# Mutating a minibinder against a Nocardiaceae DUF3558 family protein

Target sequence: MLIARLRTVGVTGVAAVLLGGCGGSVKGTPVAELWDPCSIPSNALVGAGIDPAPLGSDKNPASTAAEAAFCTYATDSFDLTVYSFRAPMDARSTPEEAREEIEVGGRGAIRFDRPITPTWVSCIVGIDARSSSVELEARPDIVTPSNEDPCSVATKLTELLLPHLPR

Starting binder, 80 residues: MSERRKRRLAQFFLFNLIIVLKQMDEEEAAEAIVEVIEQFPGETDFTEFFLEILREFSEDDEHARKIAKQIAKRLEEKLQ

Predicted structure:
Amino acid sequence: MLIARLRTVGVTGVAAVLLGGCGGSVKGTPVAELWDPCSIPSNALVGAGIDPAPLGSDKNPASTAAEAAFCTYATDSFDLTVYSFRAPMDARSTPEEAREEIEVGGRGAIRFDRPITPTWVSCIVGIDARSSSVELEARPDIVTPSNEDPCSVATKLTELLLPHLPR
Amino acid sequence: MSERRKRRLAQFFLFNLIIVLKQMDEEEAAEAIVEVIEQFPGETDFTEFFLEILREFSEDDEHARKIAKQIAKRLEEKLQ
């Protein structure tokens, strides 16, 4: 029991926890195909300063039973997690810290902080696609801290990767 | 695997544990954390790093505080 929970945490548990509380698809109705967040080309990742070898991912991002998928990469001083959701951000709205409406590469986006602990805070940029959404989370590296603002990093990486995100 | 990548993997693993711990009952969470710590024998920096994050988490969250108390209890039992 406990070992299975630890393995789930190390591979897929984070995605389930972070996505909880959002609406889901009903079986038998048209649903958006779940975009694979690991599908960003390696050369685009490298061009944005991202190590293309993921730290971790959901192994079945295209599963129709899954509400979401993720892929996590390392940069010099931040981890980047790319989330893919079957629902637009409005259907997943929950109370969170202040949300900013911003524009990234001509697309509307939402930006907000996500505290992991009181002193370990990431920033998320979320973008709607047709009937789905994508979130990019920049999480500071605790071991090698940076003076860069996580929201500036999340916004920059979203802009650099925008051509490869679903529309 | 480089030492830098090992530390990034450990940090990613700790992030995942923190997220799951917020949704686990305190005793289950403490057992899971101790089991993870035991998988990295001789990794003093990893254990100290993890405990520092958990201590900060427990200062602002009652659930995390209860988890931290259970971890301390289990570690003391294992050292006896």

The site on this DUF3558 family protein spanned several strands and their loops. It included an acidic region (Asp51, Asp76, Asp79, Asp141), a hydrophobic patch (Ile116, Trp120, Ile142, Val143) and the basic Arg139. The starting binder met it mainly through helices 1 and 3.

All structures and outcomes here were computed, not measured. Each design was made from the best one so far, the incumbent, and compared with it. Mutations were always in the binder.

## Arginine 5 to tyrosine, leucine 9 to tryptophan, leucine 17 to serine

Predicted binding after these mutations was worse than the incumbent's, and they were dropped. Binder Arg5 had formed a salt bridge with target Asp51 and hydrogen bonds to the backbone of Ala53 and Pro54, while binder Leu9 had rested on target Leu55. The variant could not be placed reliably. Losing the arginine's charge was one plausible cause.

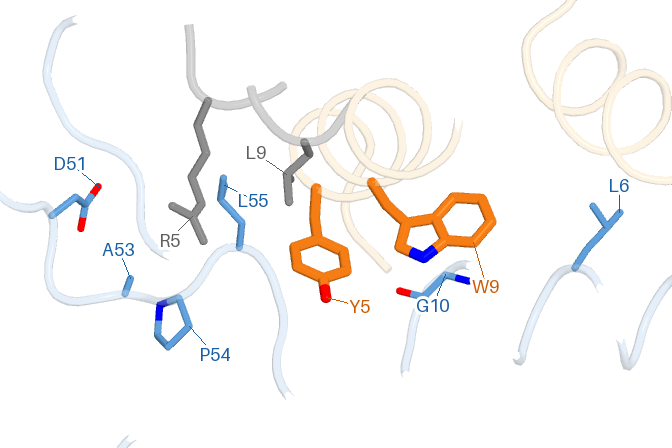
Arginine 5 to tyrosine and leucine 9 to tryptophan laid onto the earlier pose, with old side chains gray, new ones orange, and target residues, including Asp51 and Leu55, blue. Only one of the repeated predictions is pictured each time, with dashes for its possible hydrogen bonds; the text counts only contacts that most of the models share.

## Arginine 8 to tyrosine, phenylalanine 12 to leucine

This pair weakened predicted affinity and was not kept. Binder Arg8 had paired with target Asp79 and Asp141 and hydrogen-bonded to the backbone of Thr75 and Phe78. Binder Phe12 had covered target Leu55, Gly56, Phe70 and Thr72. No dependable pose emerged, but a neutral tyrosine probably could not replace arginine among the acids.

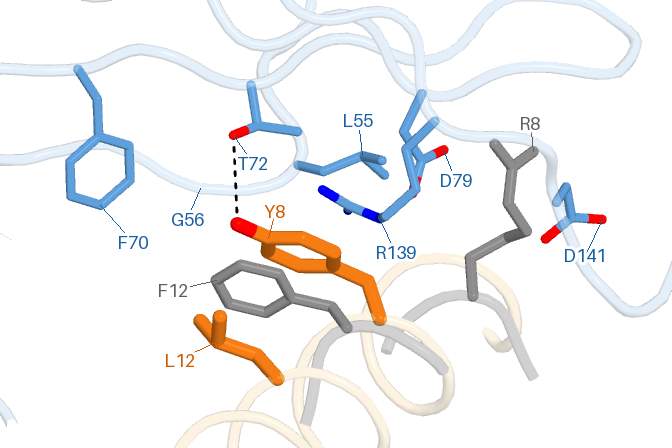
Arginine 8 to tyrosine and phenylalanine 12 to leucine, with target Phe70, Thr72, Asp79 and Asp141.

## Leucine 9 to glutamate, isoleucine 53 to leucine

The binder bearing Glu9 and Leu53 was predicted to perform about like the incumbent, which stayed. Position 9 traded packing against target Leu55 for a salt bridge with target Arg7. Position 53 still met target Trp120 but exchanged Ile142 for Thr117, and binder Gln11 lost its hydrogen bond to target Ile142. Gains and losses may have cancelled.

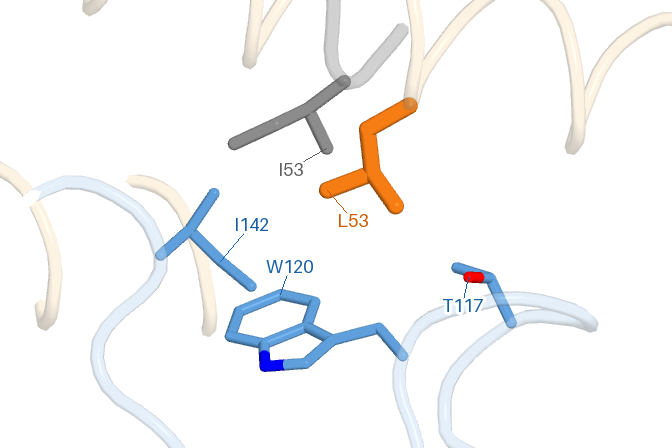
Isoleucine 53 to leucine, with target Thr117, Trp120 and Ile142.

## Arginine 5 to isoleucine, aspartate 60 to glycine

Introducing Ile5 and Gly60 lowered computed binding, so the starting design remained the incumbent. The variant's placement was uncertain. Isoleucine could not reproduce the arginine's salt bridge to target Asp51. Glycine removed a side chain that had lain against target Pro118, and may also have loosened helix 3.

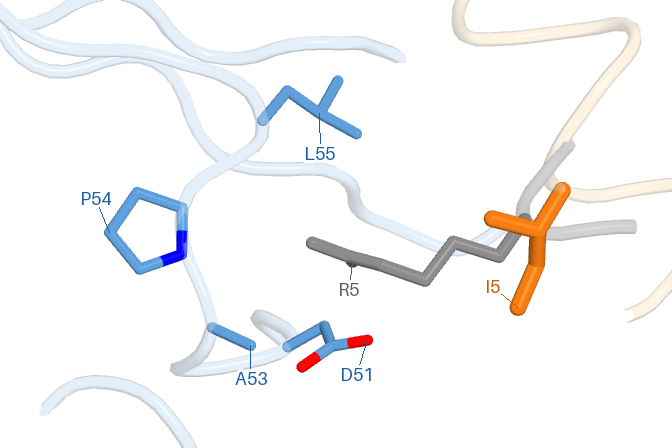
Arginine 5 to isoleucine laid onto the earlier pose, with target Asp51, Ala53, Pro54 and Leu55.

## Leucine 17 to histidine, valine 20 to alanine, leucine 21 to threonine

Modelled binding after these helix 1 mutations was better than the incumbent's, and all were carried forward. Only Val20 had made steady contact, with target Gly13, and none of the replacements made any. The pose shifted: binder Phe57 gained packing against target Trp120 and Ile142, while binder Glu28 lost its salt bridge to target Arg5. Contacts at the mutated positions did not explain the gain.

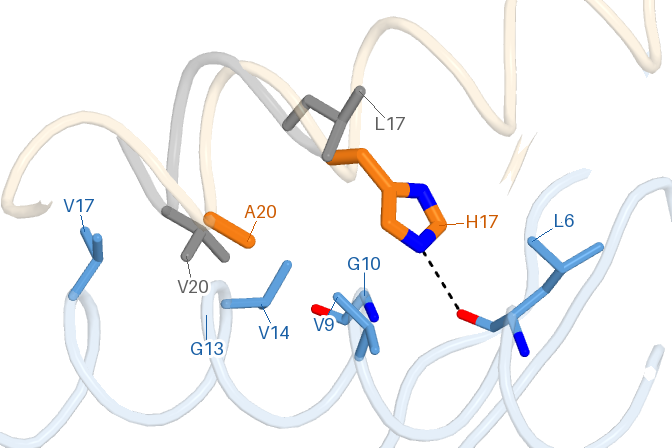
Valine 20 to alanine and leucine 17 to histidine, with target Gly13, Val14 and Val17.

## Phenylalanine 15 to alanine, phenylalanine 57 to valine

These mutations improved predicted affinity and gave a new incumbent. Binder Ala15 still touched target Ile116 and Trp120, though not Arg139, and binder Val57 retained only the Trp120 contact. Binder Gln11 now reached target Trp120, and binder Phe12 reached target Arg139. Removing the bulky rings may have let the helices settle better around the tryptophan.

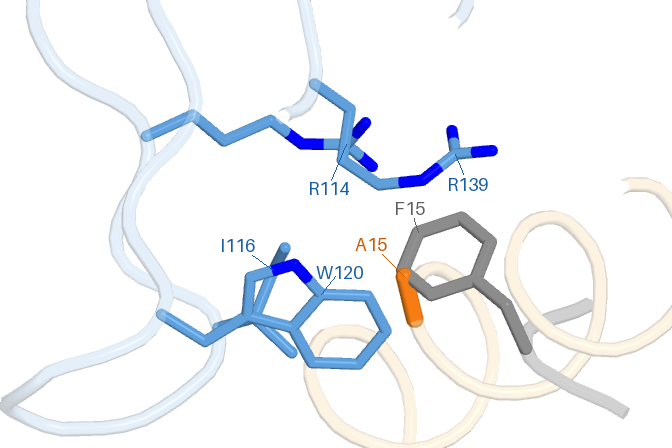
Phenylalanine 15 to alanine, with target Arg114, Ile116, Trp120 and Arg139.

## Isoleucine 18 to valine, isoleucine 53 to threonine

The binder bearing Val18 and Thr53 underperformed the incumbent in the prediction and was set aside. Position 18 still lay against target Ile116. Position 53, which had grazed target Ile142, now grazed Trp120 too. These similar contacts explained little, though both mutations reduced the nonpolar surface facing the hydrophobic patch.

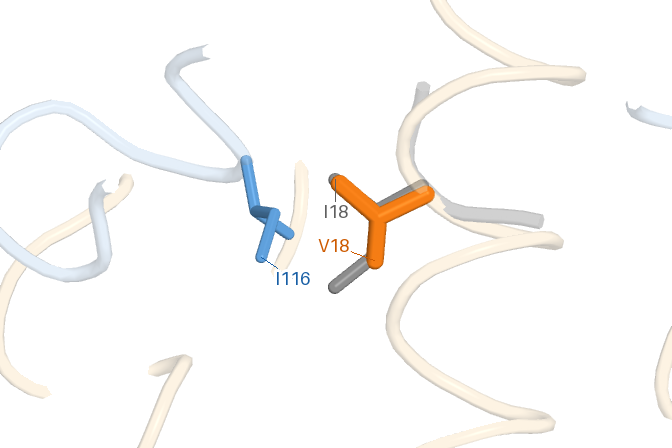
Isoleucine 18 to valine beside target Ile116, with the old binder laid onto the new pose.

## Alanine 15 to methionine, lysine 22 to phenylalanine, glutamate 56 to aspartate

Introducing these mutations sharply lowered predicted binding, and none was kept. Binder Ala15 had sat against target Ile116 and Trp120, whereas binder Lys22 and Glu56 had only brushed the target. Methionine may have crowded the snug fit at position 15, but there was no trustworthy pose to confirm it.

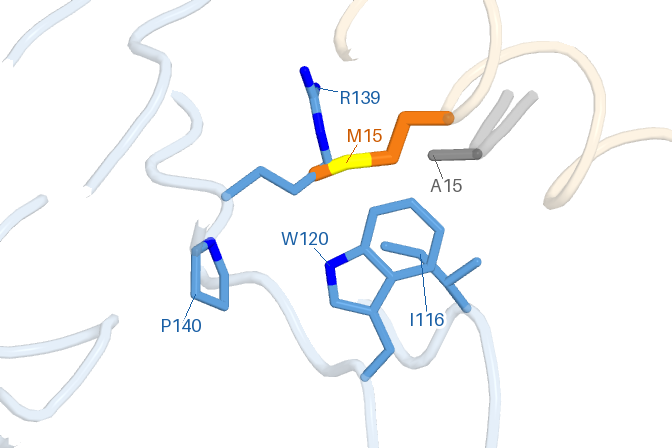
Alanine 15 to methionine laid onto the earlier pose, with target Ile116, Trp120, Arg139 and Pro140.

## Phenylalanine 12 to aspartate, isoleucine 53 to valine

Computed binding with Asp12 and Val53 was better than the incumbent's, and this design took over. Binder Phe12 had leaned on target Phe70, Thr72 and Arg139. The aspartate instead formed a salt bridge with Arg139, which may have outweighed its closeness to the like charge of target Asp79. Binder Val53 settled against target Trp120, whereas isoleucine had only skimmed Ile142. Either mutation could have supplied the gain.

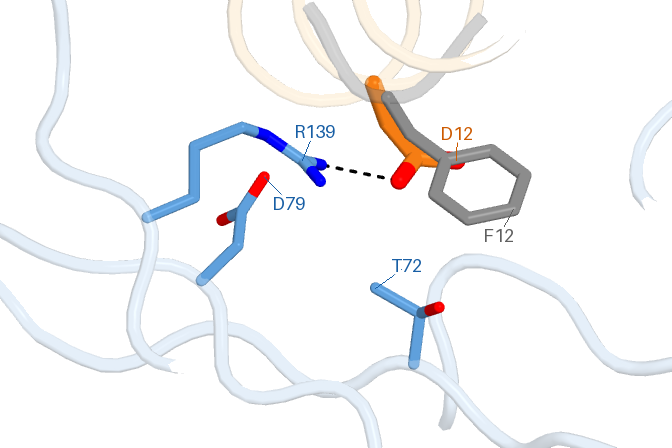
Phenylalanine 12 to aspartate near target Thr72, Asp79 and Arg139, with the old binder laid onto the new pose.

## Arginine 8 to glutamate, alanine 15 to tyrosine

This pair greatly weakened modelled affinity and was discarded. No convincing pose was found. Reversing the charge at position 8 probably turned salt bridges with target Asp79 and Asp141 into repulsion. Tyrosine also needed more room where alanine had met target Ile116, Trp120 and Arg139.

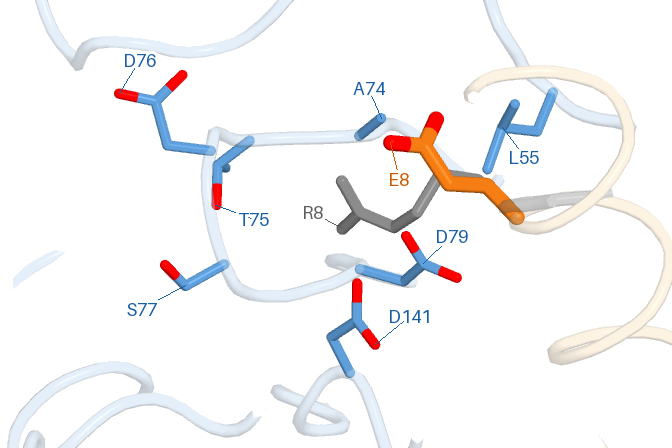
Arginine 8 to glutamate laid onto the earlier pose, with target Asp76, Asp79 and Asp141.

## Threonine 21 to isoleucine, methionine 24 to tyrosine

The binder bearing Ile21 and Tyr24 was predicted to fall far short of the incumbent, which stayed. Neither Thr21 in helix 1 nor Met24 in the following loop had touched the target steadily, and the variant had no reliable placement. The contacts left this loss unexplained.

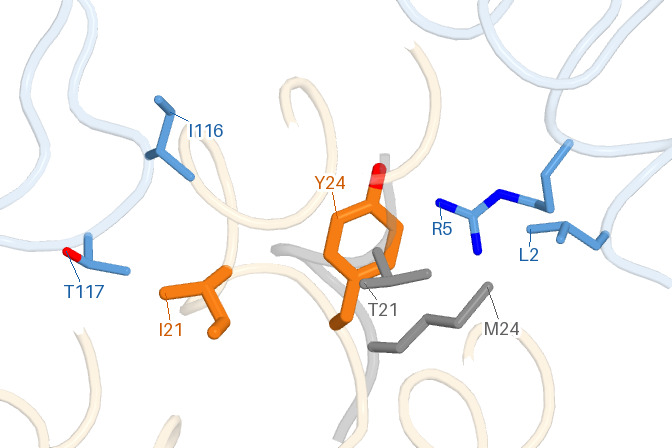
Methionine 24 to tyrosine and threonine 21 to isoleucine laid onto the earlier pose, with target Leu2, Arg5, Ile116 and Thr117.

## Alanine 15 to leucine, aspartate 61 to phenylalanine

Introducing Leu15 and Phe61 lowered expected binding steeply, and both were dropped. Binder Ala15 had nestled against target Ile116, Trp120 and Arg139, and binder Asp61, in a loop, against target Pro118. The new pose was uncertain. Crowding at position 15 again seemed plausible, although the loop mutation could also have been responsible.

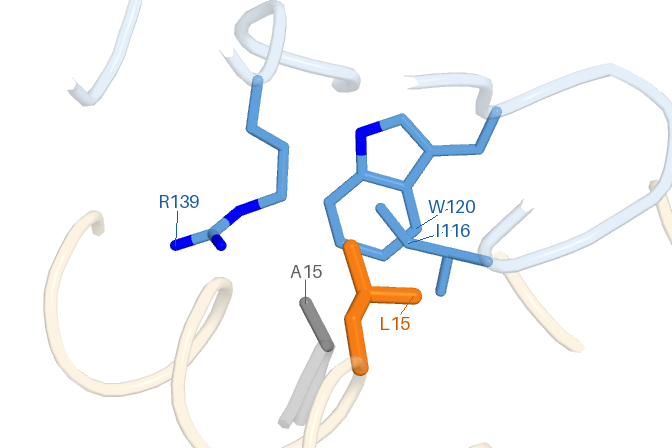
Alanine 15 to leucine laid onto the earlier pose, with target Ile116, Trp120 and Arg139.

## Isoleucine 18 to leucine, lysine 22 to alanine

Predicted binding after these mutations was far worse than the incumbent's, so neither was retained. Binder Lys22 had hydrogen-bonded to the backbone of target Pro115 and lain against Ile116, and alanine did neither. Binder Leu18 kept its contact with target Ile116 and added Trp120. However, the pose shifted, separating binder Val53 from target Trp120 and binder Glu52 from target Val143. Those losses probably outweighed the new packing.

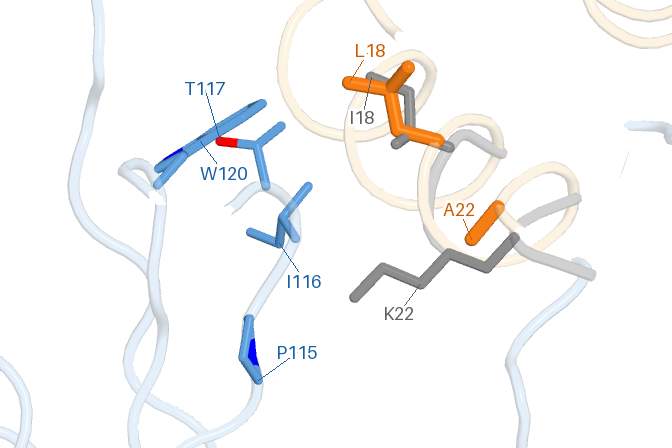
Isoleucine 18 to leucine and lysine 22 to alanine, with target Pro115, Ile116, Thr117 and Trp120.

## Asparagine 16 to glutamine, aspartate 60 to serine

This pair improved computed affinity and was carried forward. Binder Asn16 had only grazed target Arg139. Glutamine, one carbon longer, hydrogen-bonded to target Ser63 and Tyr83 and rested against Phe70. Binder Ser60 kept the aspartate's hydrogen bonds to target Thr117 and Thr119, with less packing. The glutamine's reach offered the clearer explanation, but it was not tested alone.

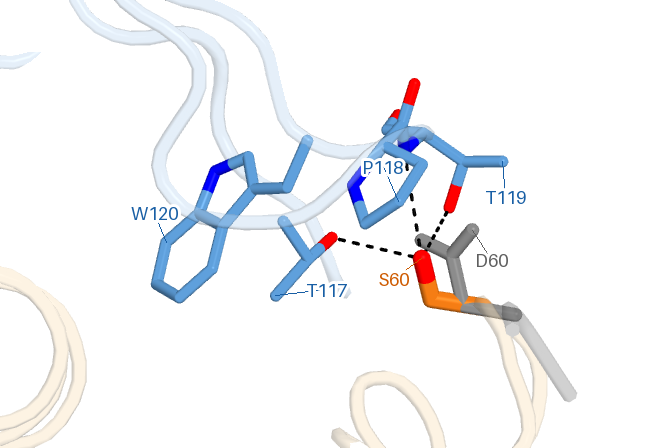
Aspartate 60 to serine, with target Thr117, Pro118, Thr119 and Trp120.

## Aspartate 12 to leucine, isoleucine 19 to leucine

The binder bearing Leu12 and Leu19 was predicted to underperform the incumbent by a wide margin and was not kept. Position 12 still touched target Thr72 but lost its hydrogen bond there and its salt bridge to Arg139. Position 19 held onto target Ile116 but lost Arg114. The pose also shifted, taking binder Val53 off target Trp120. Nonpolar contact apparently did not make up for the lost interactions.

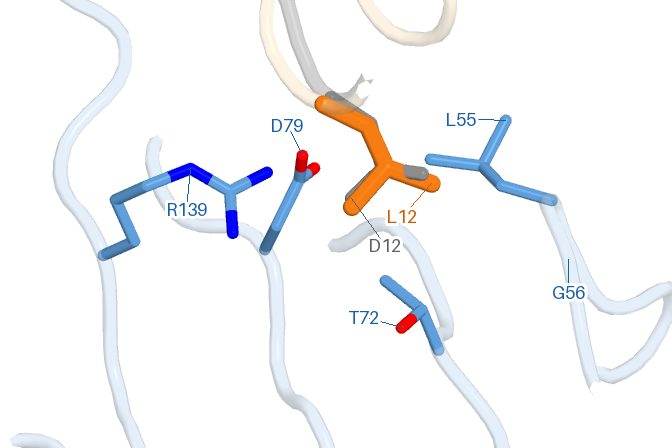
Aspartate 12 to leucine near target Thr72, Asp79 and Arg139, with the old binder laid onto the new pose.

## The mutations carried forward

Best design overall: MSERRKRRLAQDFLAQHIIATKQMDEEEAAEAIVEVIEQFPGETDFTEFFLEVLREVSESDEHARKIAKQIAKRLEEKLQ

This binder differed from the start at Asp12, Ala15, Gln16, His17, Ala20, Thr21, Val53, Val57 and Ser60. Its predicted binding was far better than the starting design's, and its interface was modelled with confidence.

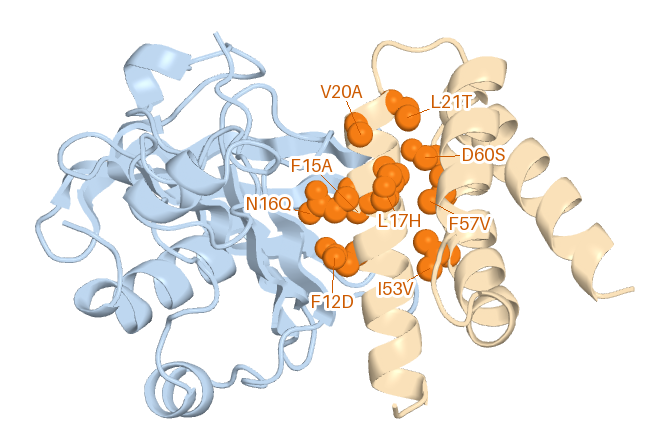
The final complex, with the target pale blue, the binder pale orange, and side chains that differ from the start as orange spheres.

## What the predictions favored

Mutations always came in groups, so preferences at single positions remained inferences.

Helix 1 carried most of the interface, and the predictions favored matching its charges to the target's. Binder Arg4 paired with target Asp76, Arg5 with target Asp51, and Arg8 with target Asp79 and Asp141, while an aspartate at 12 suited target Arg139. Glutamines supplied hydrogen bonds, from position 11 to target Asp141 and Ile142, and from 16 to target Ser63 and Tyr83.

Around target Ile116 and Trp120, the predictions favored compact aliphatic side chains: alanine at 15, isoleucines at 18 and 19, and valines at 53 and 57. Polar residues bordered this patch, with binder Lys22 reaching the backbone of target Pro115 and binder Ser60 bonding to target Thr117 and Thr119.

The changes to avoid were those seen in designs with weaker predicted binding, chiefly replacing binder Arg5, Arg8, Ile18 or Lys22, enlarging Ala15, or placing leucine at 12 or threonine at 53. Positions without steady contacts, such as 21 and 24, were not necessarily safe to change either.